Student: Which surface of the target does this minibinder cover?

Tutor: It covers a patch where a helix lies beside several strands and their connecting loops, on an N-acyltransferase superfamily protein from unclassified Melnykvirinae. The structures and effects on binding are all computed, and none has been checked by experiment.

Student: The target sequence is: MILGPYLREPRSPVVLGESGVAALADATYDPRVHMGILTPEEYAERAYRLVSGIDRCEVYLTDPGANIIGAVVMTRIDDIHYGEVAAPVTLMLIPRVRNDRDTLRRVREMIELAVKALGCRYYYTVKHTAPGVQMHRLREVQHG

The 69-residue starting binder, our first baseline, is: MKLILLLLDGTRIPKEMDARLFFDEKERKHYFHYDGKDHRAAAKKEQGKDFLAVVFDGGYLQTYEIVEN

Computed backbone of the complex, before any changes:
């Protein structure tokens, strides 16, 4: 089930709470993505601090038992080439669902829900294609 | 332990669980011992209240307020 959108101002608490962010960050920590630069604990602290410090939209994914299995956080940026664009702050999925086609479809729905709530027509998607390499693609919100 | 399960829609569900929270000094990590297993956990104090998040088998996350430890 998709929960949100939750529009949050700087210094407003993350809906999941500090403990929830810490636990989700630890559960979603990927050594290939982090390249050993941050420990799971450093990542969790940075995740909460950076997310809670900005204007953002939070959207969560739960399973049928109301367990938290994923989160999307989007922010609005003023892109020099495209104007107002929604950009991902973080996308966290527990490992068990990362390659599940239905979950990936829901993540797309969560992202577009957040983009619409932020009042944006365009957004970036970010993919970690190799250690230290990120691919950014500009996309347009579908159906409105 | 007496806990309040915190659902993301704002629903609060009282729970009493035969569990304990402990800190492993070697790993420097919190664990929630429940049903014969140690589950990875995070414990934080916010606005004078104690909060707990637990990762159960399969990577499932649940969040709680601790009422009585």
């Amino acid at each position: 089930m998709i929960l949100g959108p939750y529009l949050r101002e700087p210094r407003s608490p993350v809906v999941l709470g500090e403990s929830g962010v810490a636990a989700l960050a630890d559960a979603t920590y990927d050594p290939r993505v982090h390249m050993g630069i941050l420990t799971p604990e450093e990542y969790a602290e940075r995740a909460y601090r950076l997310v809670s410090g900005i204007d953002r939209c939070e959207v969560y994914l739960t399973d049928p038992g109301a367990n938290i299995i994923g989160a999307v956080v989007m922010t609005r940026i003023d892109d020099i080439h495209y104007g107002e664009v929604a950009a991902p702050v973080t996308l966290m999925l527990i490992p068990r669902v990362r390659n599940d086609r239905d979950t990936l479809r829901r993540v797309r729905e969560m992202i577009e829900l957040a983009v619409k709530a932020l009042g944006c027509r365009y957004y970036y998607t970010v993919k970690h294609t190799a250690p230290g390499v990120q691919m950014h693609r500009l996309r347009e919100v579908q159906h409105g | 332990m007496k806990l309040i399960l915190l659902l993301l829609d704002g629903t609060r569900i009282p729970k009493e669980m035969d569990a304990r929270l402990f800190f492993d000094e070697k790993e420097r990590k919190h664990y929630f011992h429940y049903d014969g297993k140690d589950h990875r956990a995070a414990a934080k104090k916010e606005q004078g209240k104690d909060f707990l998040a637990v990762v159960f088998d399969g990577g499932y996350l649940q969040t709680y307020e601790i009422v009585e430890n």

How does L52G fare? Binder L52, on strand 6, only grazes target S19.

Tutor: It scores below the baseline, with no reliable placement on the target. So little contact is at stake that the likelier cause is glycine's flexibility weakening the strand.

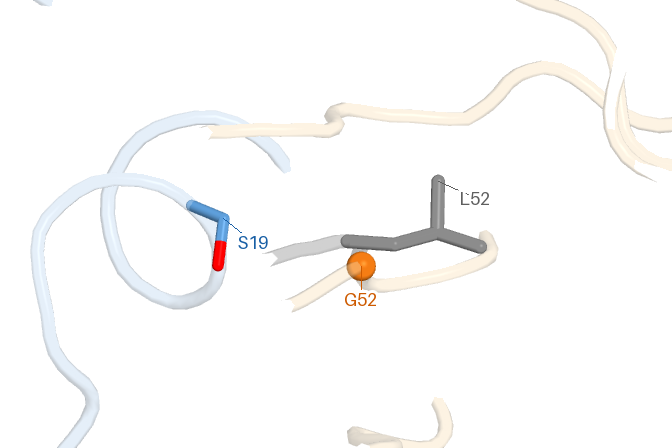
L52G beside target S19, with the old side chain gray, the new one orange and target residues blue. Throughout, dashed lines are the polar contacts of just the one model drawn; the text counts only contacts that most of the models share.

Student: What about K29N? This lysine on binder strand 4 lightly touches target D26 and E41.

Tutor: The mutant scores below the baseline, and its position is uncertain. Asparagine is shorter and neutral, so it probably gives up an attraction to those acidic residues.

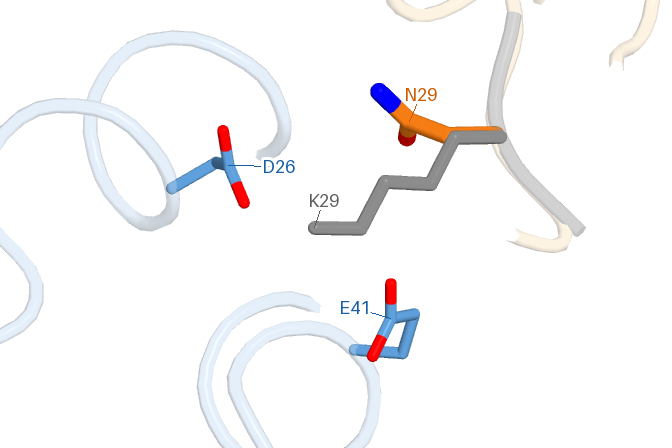
K29N laid onto the earlier design's pose, near target D26 and E41.

Student: And T63Y, on binder strand 7, where threonine brushes target L16, G20 and I68?

Tutor: That scores below the baseline too, without a dependable docking. A tyrosine ring may be too bulky so close to the target helix.

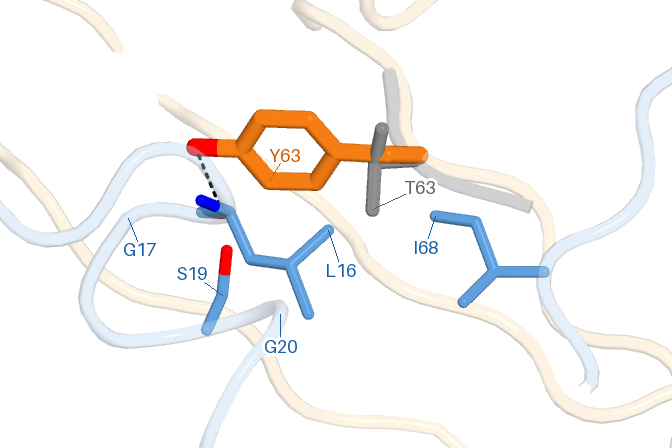
T63Y among target L16, G17, S19, G20 and I68.

Student: L52R changes the leucine near target S19 to arginine. What happens?

Tutor: It scores below the baseline and finds no clear binding mode. With glycine also losing, leucine may be supporting the binder's own fold.

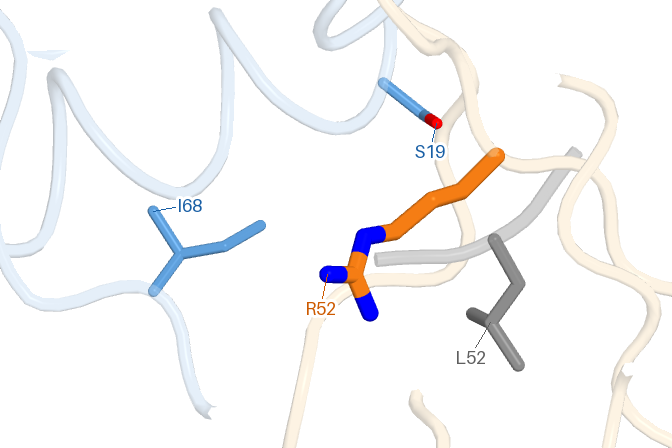
L52R laid onto the earlier design's pose, with target S19 and I68.

Student: How about L61V? Binder L61, on strand 7, rests against target L16, A23, L24 and I68, and shares a backbone hydrogen bond with I68.

Tutor: This scores far above the baseline and replaces it. Valine keeps A23, L24 and the backbone bond. Elsewhere, binder K29 gains salt bridges to target D26 and E41, while binder A42 loses target A23. Valine is smaller and branches at its beta carbon, which suits strands, so it may let this strand seat better.

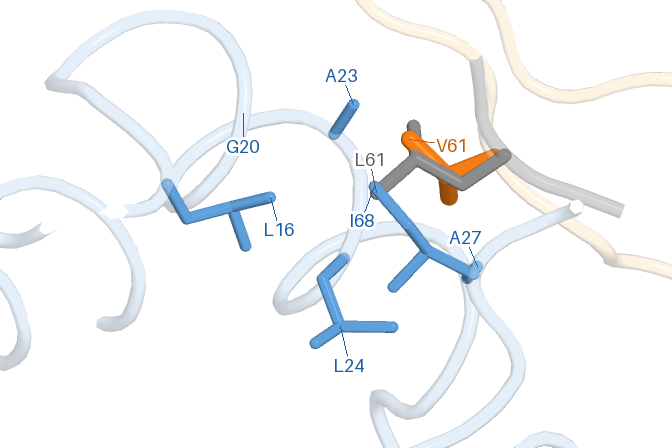
L61V among target L16, A23, L24 and I68.

Student: What does L8P do? This binder loop leucine lies against target L3, L16, Y60 and I68, and its backbone hydrogen-bonds to target Y6.

Tutor: It scores above the baseline and is carried forward. Proline retains target L3, Y60 and the Y6 bond. Binder D9 now meets L3 and bonds through its backbone to Y6, and the binder's own Y60 gains target I69. Proline restricts the backbone, perhaps holding the loop in a suitable shape.

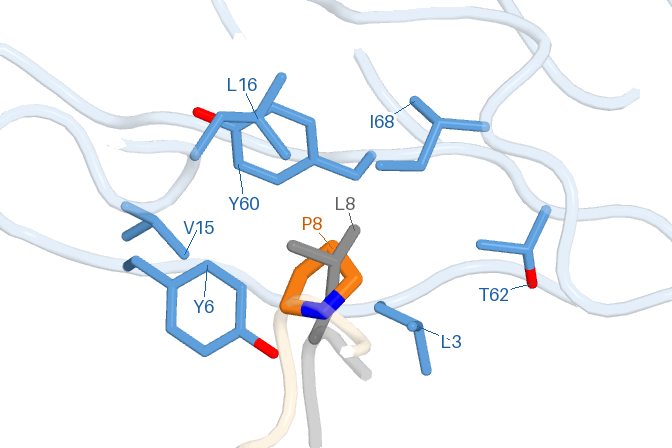
L8P near target L3, Y6, L16, Y60 and I68.

Student: With proline present, what about V61L? The valine contacts target A23 and L24 and bonds to the I68 backbone.

Tutor: Leucine scores far below the baseline. It keeps L24 and the bond, but trades A23 for packing against I68, which binder P8 also reaches. Binder K44 loses its salt bridge to target E18, and binder R40 and T63 lose their packing against target D26 and I68, respectively. The larger side chain seems to shift the wider interface.

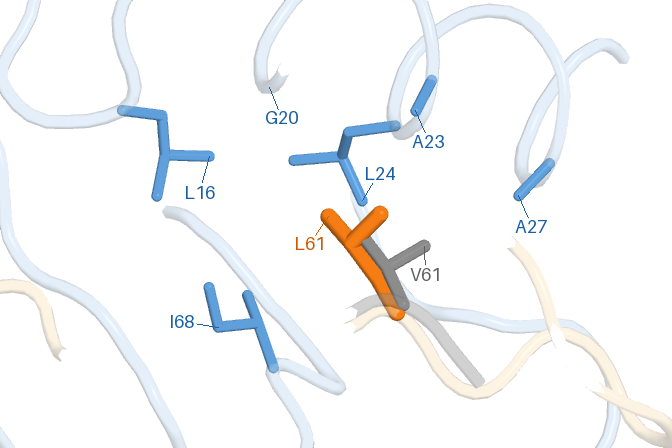
V61L among target L16, A23, L24 and I68.

Student: And F51N/V61H? Binder F51, on strand 6, skims target S19, while V61 meets target A23, L24 and the I68 backbone.

Tutor: The pair scores far below the baseline and cannot be placed reliably. Histidine may be too large and polar for that hydrophobic patch, and asparagine may weaken the fold, but their effects cannot be separated.

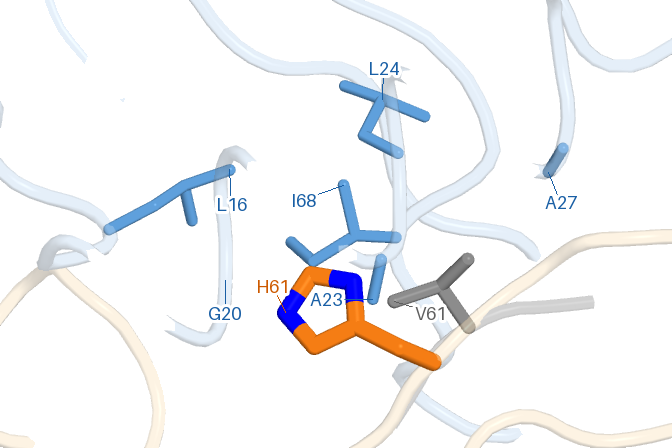
V61H among target A23, L24 and I68.

Student: What about Q62Y? On binder strand 7, glutamine lies against target N67 and hydrogen-bonds to it and to the backbone of target G65.

Tutor: This mutant scores far below the baseline, with no convincing complex. A rigid tyrosine ring probably cannot reproduce the bonds of glutamine's flexible amide.

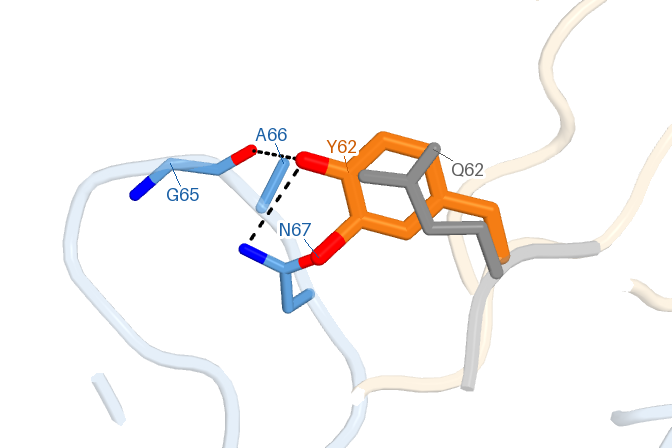
Q62Y beside target G65, A66 and N67.

Student: G59F is on the same strand, where glycine just reaches target A27 and I94. How does it do?

Tutor: It scores far below the baseline, and the docking is unresolved. There may be no room for a ring, or the backbone may need glycine's freedom.

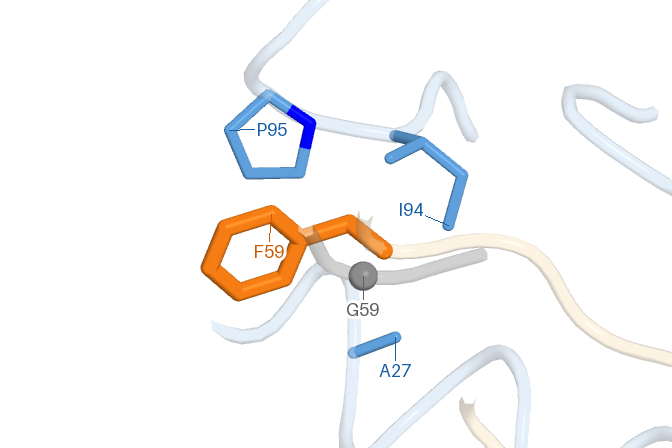
G59F near target A27, I94 and P95.

Student: And L52Q, at the binder leucine that grazes target S19?

Tutor: Glutamine scores far below the baseline, again without a trustworthy placement. Glycine, arginine and glutamine all sacrifice a hydrophobic side chain, which suggests a structural role for L52.

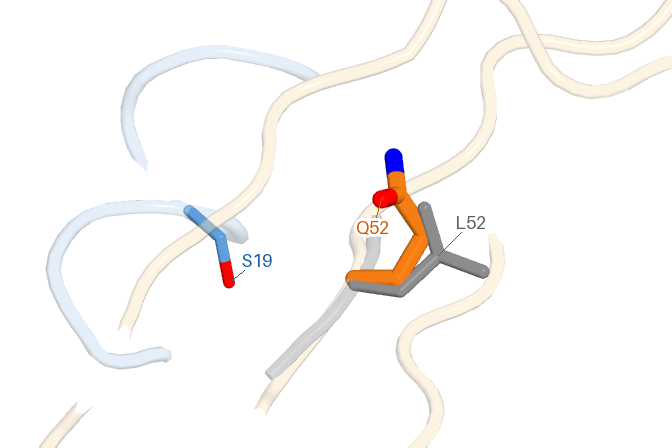
L52Q laid onto the earlier design's pose, beside target S19.

Student: What happens with V61T/T63V? Binder V61 has its contacts with target A23, L24 and the I68 backbone, and T63 now leans on I68.

Tutor: Together they score far below the baseline, leaving the binding mode uncertain. Threonine resembles valine in shape but brings a hydroxyl to a hydrophobic surface. That is a plausible cost, though this mutant isolates neither substitution.

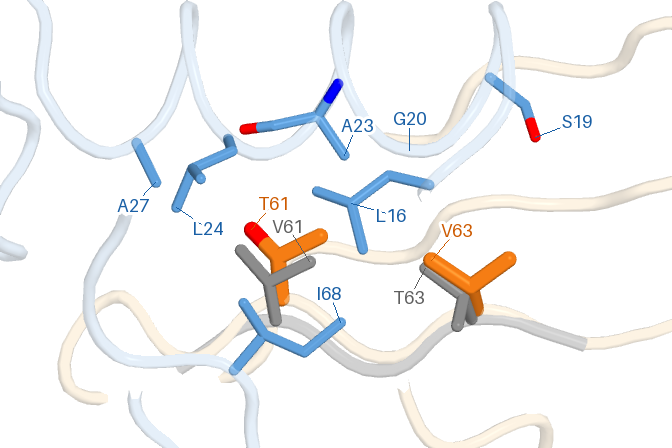
V61T/T63V laid onto the earlier design's pose, near target L16, A23, L24 and I68.

Student: How about L5D? This leucine on binder strand 1 makes only glancing contact with target A66.

Tutor: It scores far below the baseline. Aspartate makes no lasting target contact, and binder T63 loses target I68. Those changes hardly explain the size of the drop; a charge here may disturb the binder's own packing.

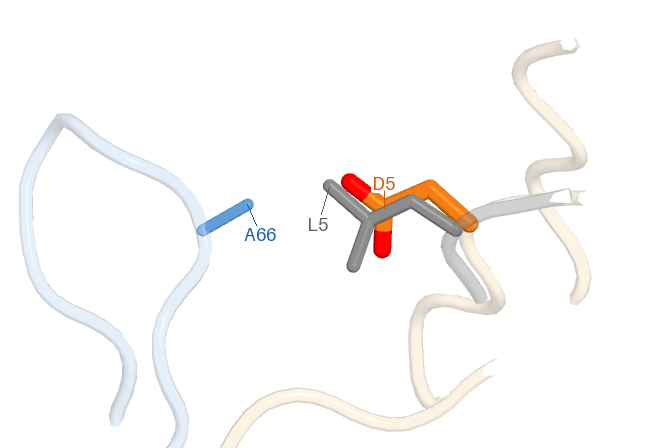
L5D near target A66.

Student: And L7N/P8W? Binder L7, on strand 1, sits against target A66, while P8 meets target L3 and Y60 and bonds to Y6.

Tutor: This pair scores far below the baseline, with no dependable placement. Asparagine removes hydrophobic surface, and tryptophan adds bulk while freeing the loop's backbone. Either could be responsible.

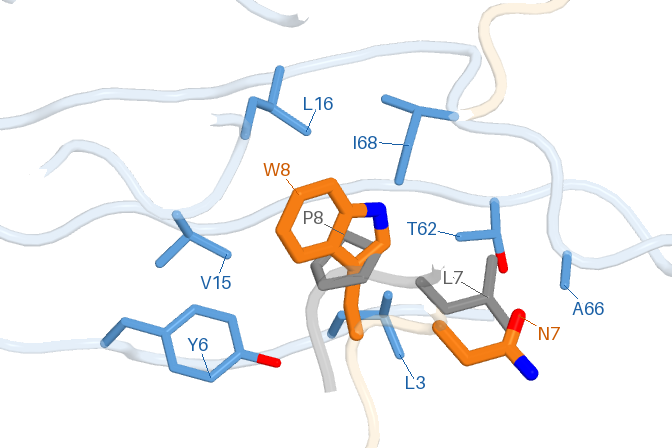
L7N/P8W near target L3, Y6, A66 and I68.

Student: What about F51I/T63V? Binder F51 skims target S19, and T63 rests on target I68.

Tutor: The mutant scores above the baseline, so both substitutions are kept. I51 still skims S19, and V63 only brushes target L16 and G20. Binder P8 gains target I68, while binder E46 gains hydrogen bonds to target S19 and its backbone and loses a close repulsion with target E18. Both new residues suit strands and may adjust the sheet, but neither earns the credit alone. Since T63V is tolerated here, V61T looks the likelier culprit in V61T/T63V.

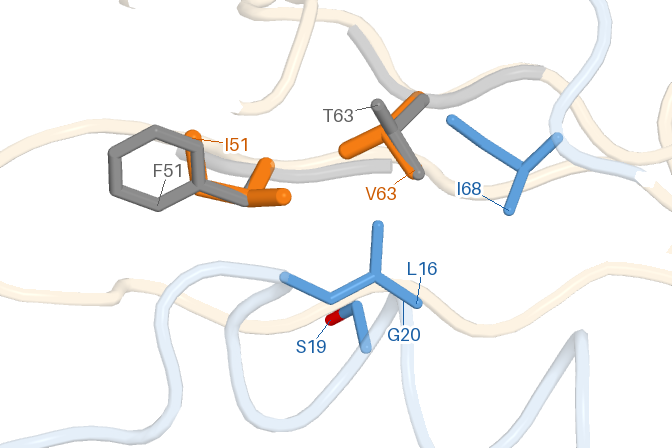
F51I/T63V near target L16, S19, G20 and I68.

Student: How does H39Y/V61L fare? Binder H39, on strand 5, has no persistent target contact, and V61 now nestles against target A23, L24 and I68.

Tutor: It scores below the baseline. Y39 makes no steady contact either, L61 keeps valine's partners and backbone bond, and binder Y60 gains target D63. The contacts don't explain the loss, although it agrees with leucine's earlier showing.

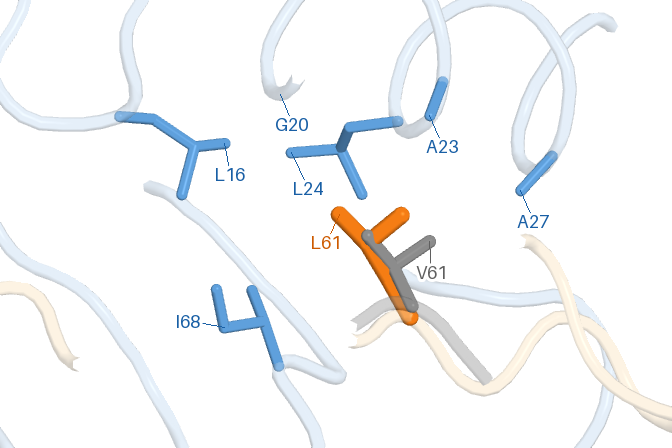
V61L beside target A23, L24 and I68.

Student: And Q62N? It shortens the binder glutamine that lies against target N67 and bonds to N67 and G65.

Tutor: Asparagine scores below the baseline. It keeps only the N67 hydrogen bond, and binder P8 and V61 lose their packing against target I68. The amide apparently needs glutamine's extra reach.

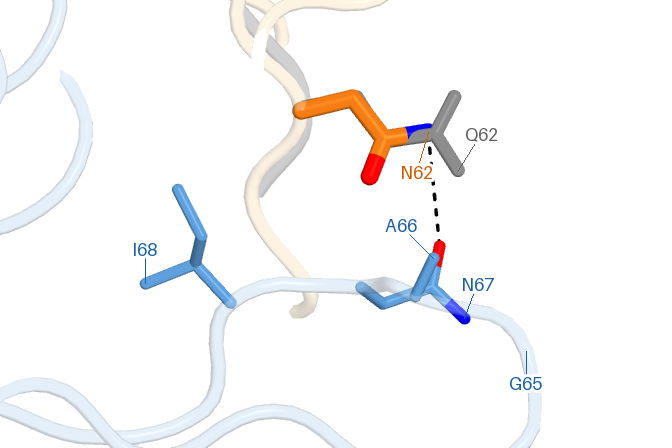
Q62N beside target G65, A66, N67 and I68.

Student: What about V61L/Q62L, changing both the valine against target A23, L24 and I68 and the glutamine bonded to target G65 and N67?

Tutor: That scores far below the baseline and yields no reliable complex. Leucine's side chain cannot make glutamine's hydrogen bonds, and leucine at 61 is already disfavored, so both may contribute.

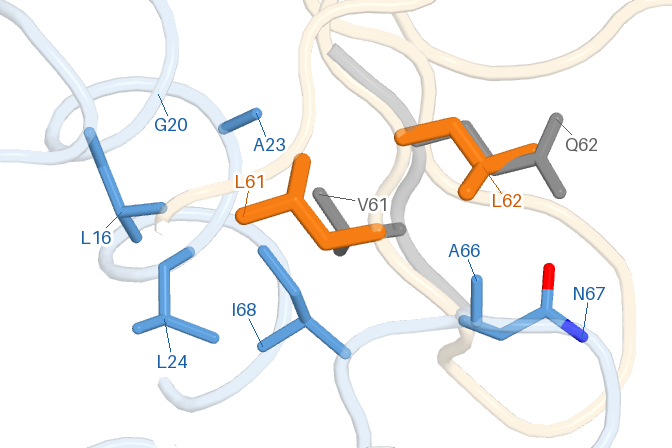
V61L/Q62L near target A23, L24, N67 and I68.

Student: Which design is best overall?

Tutor: The one carrying L8P/F51I/L61V/T63V, which scores far above the start and has a confidently predicted interface. Its sequence is: MKLILLLPDGTRIPKEMDARLFFDEKERKHYFHYDGKDHRAAAKKEQGKDILAVVFDGGYVQVYEIVEN

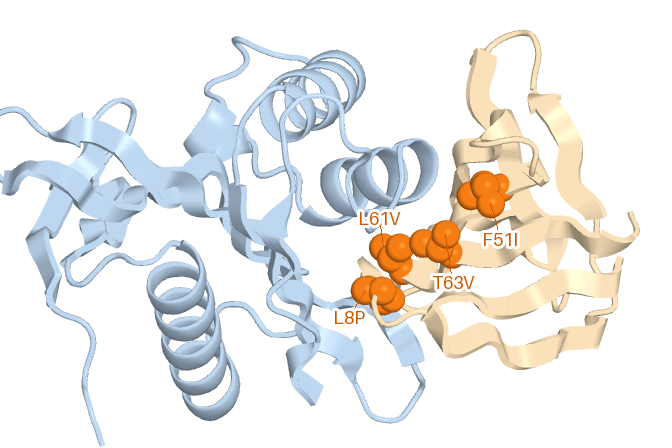
The whole final complex, with the target pale blue, the binder pale orange and side chains that differ from the start as orange spheres.

Student: So what does this target want from a binder?

Tutor: The predictions favor a strand bonded to the backbone of target I68. On it, binder V61 offers a compact hydrophobic side chain to target A23, L24 and I68, Q62 extends an amide to target G65 and N67, and binder Y60 lays a ring against target N67, I69, I94 and R96. Nearby, binder L7 covers target A66, and a loop with P8 and D9 meets target L3 and Y6.

Along the target helix, the models place small binder residues, A42, A53 and V55, against S19, A23 and A27. Around them, binder K29, R40 and K44 pair with target E41, D26 and E18, respectively, and binder E46 hydrogen-bonds to target S19.

Within the binder, the predictions also favor I51 and V63 together, and keeping L5, L52 and G59 despite their slight contacts. They disfavor leucine and probably polar residues at 61, a shorter or amide-free side chain at 62, aromatic bulk at 59 or 63, and losing the lysine at 29.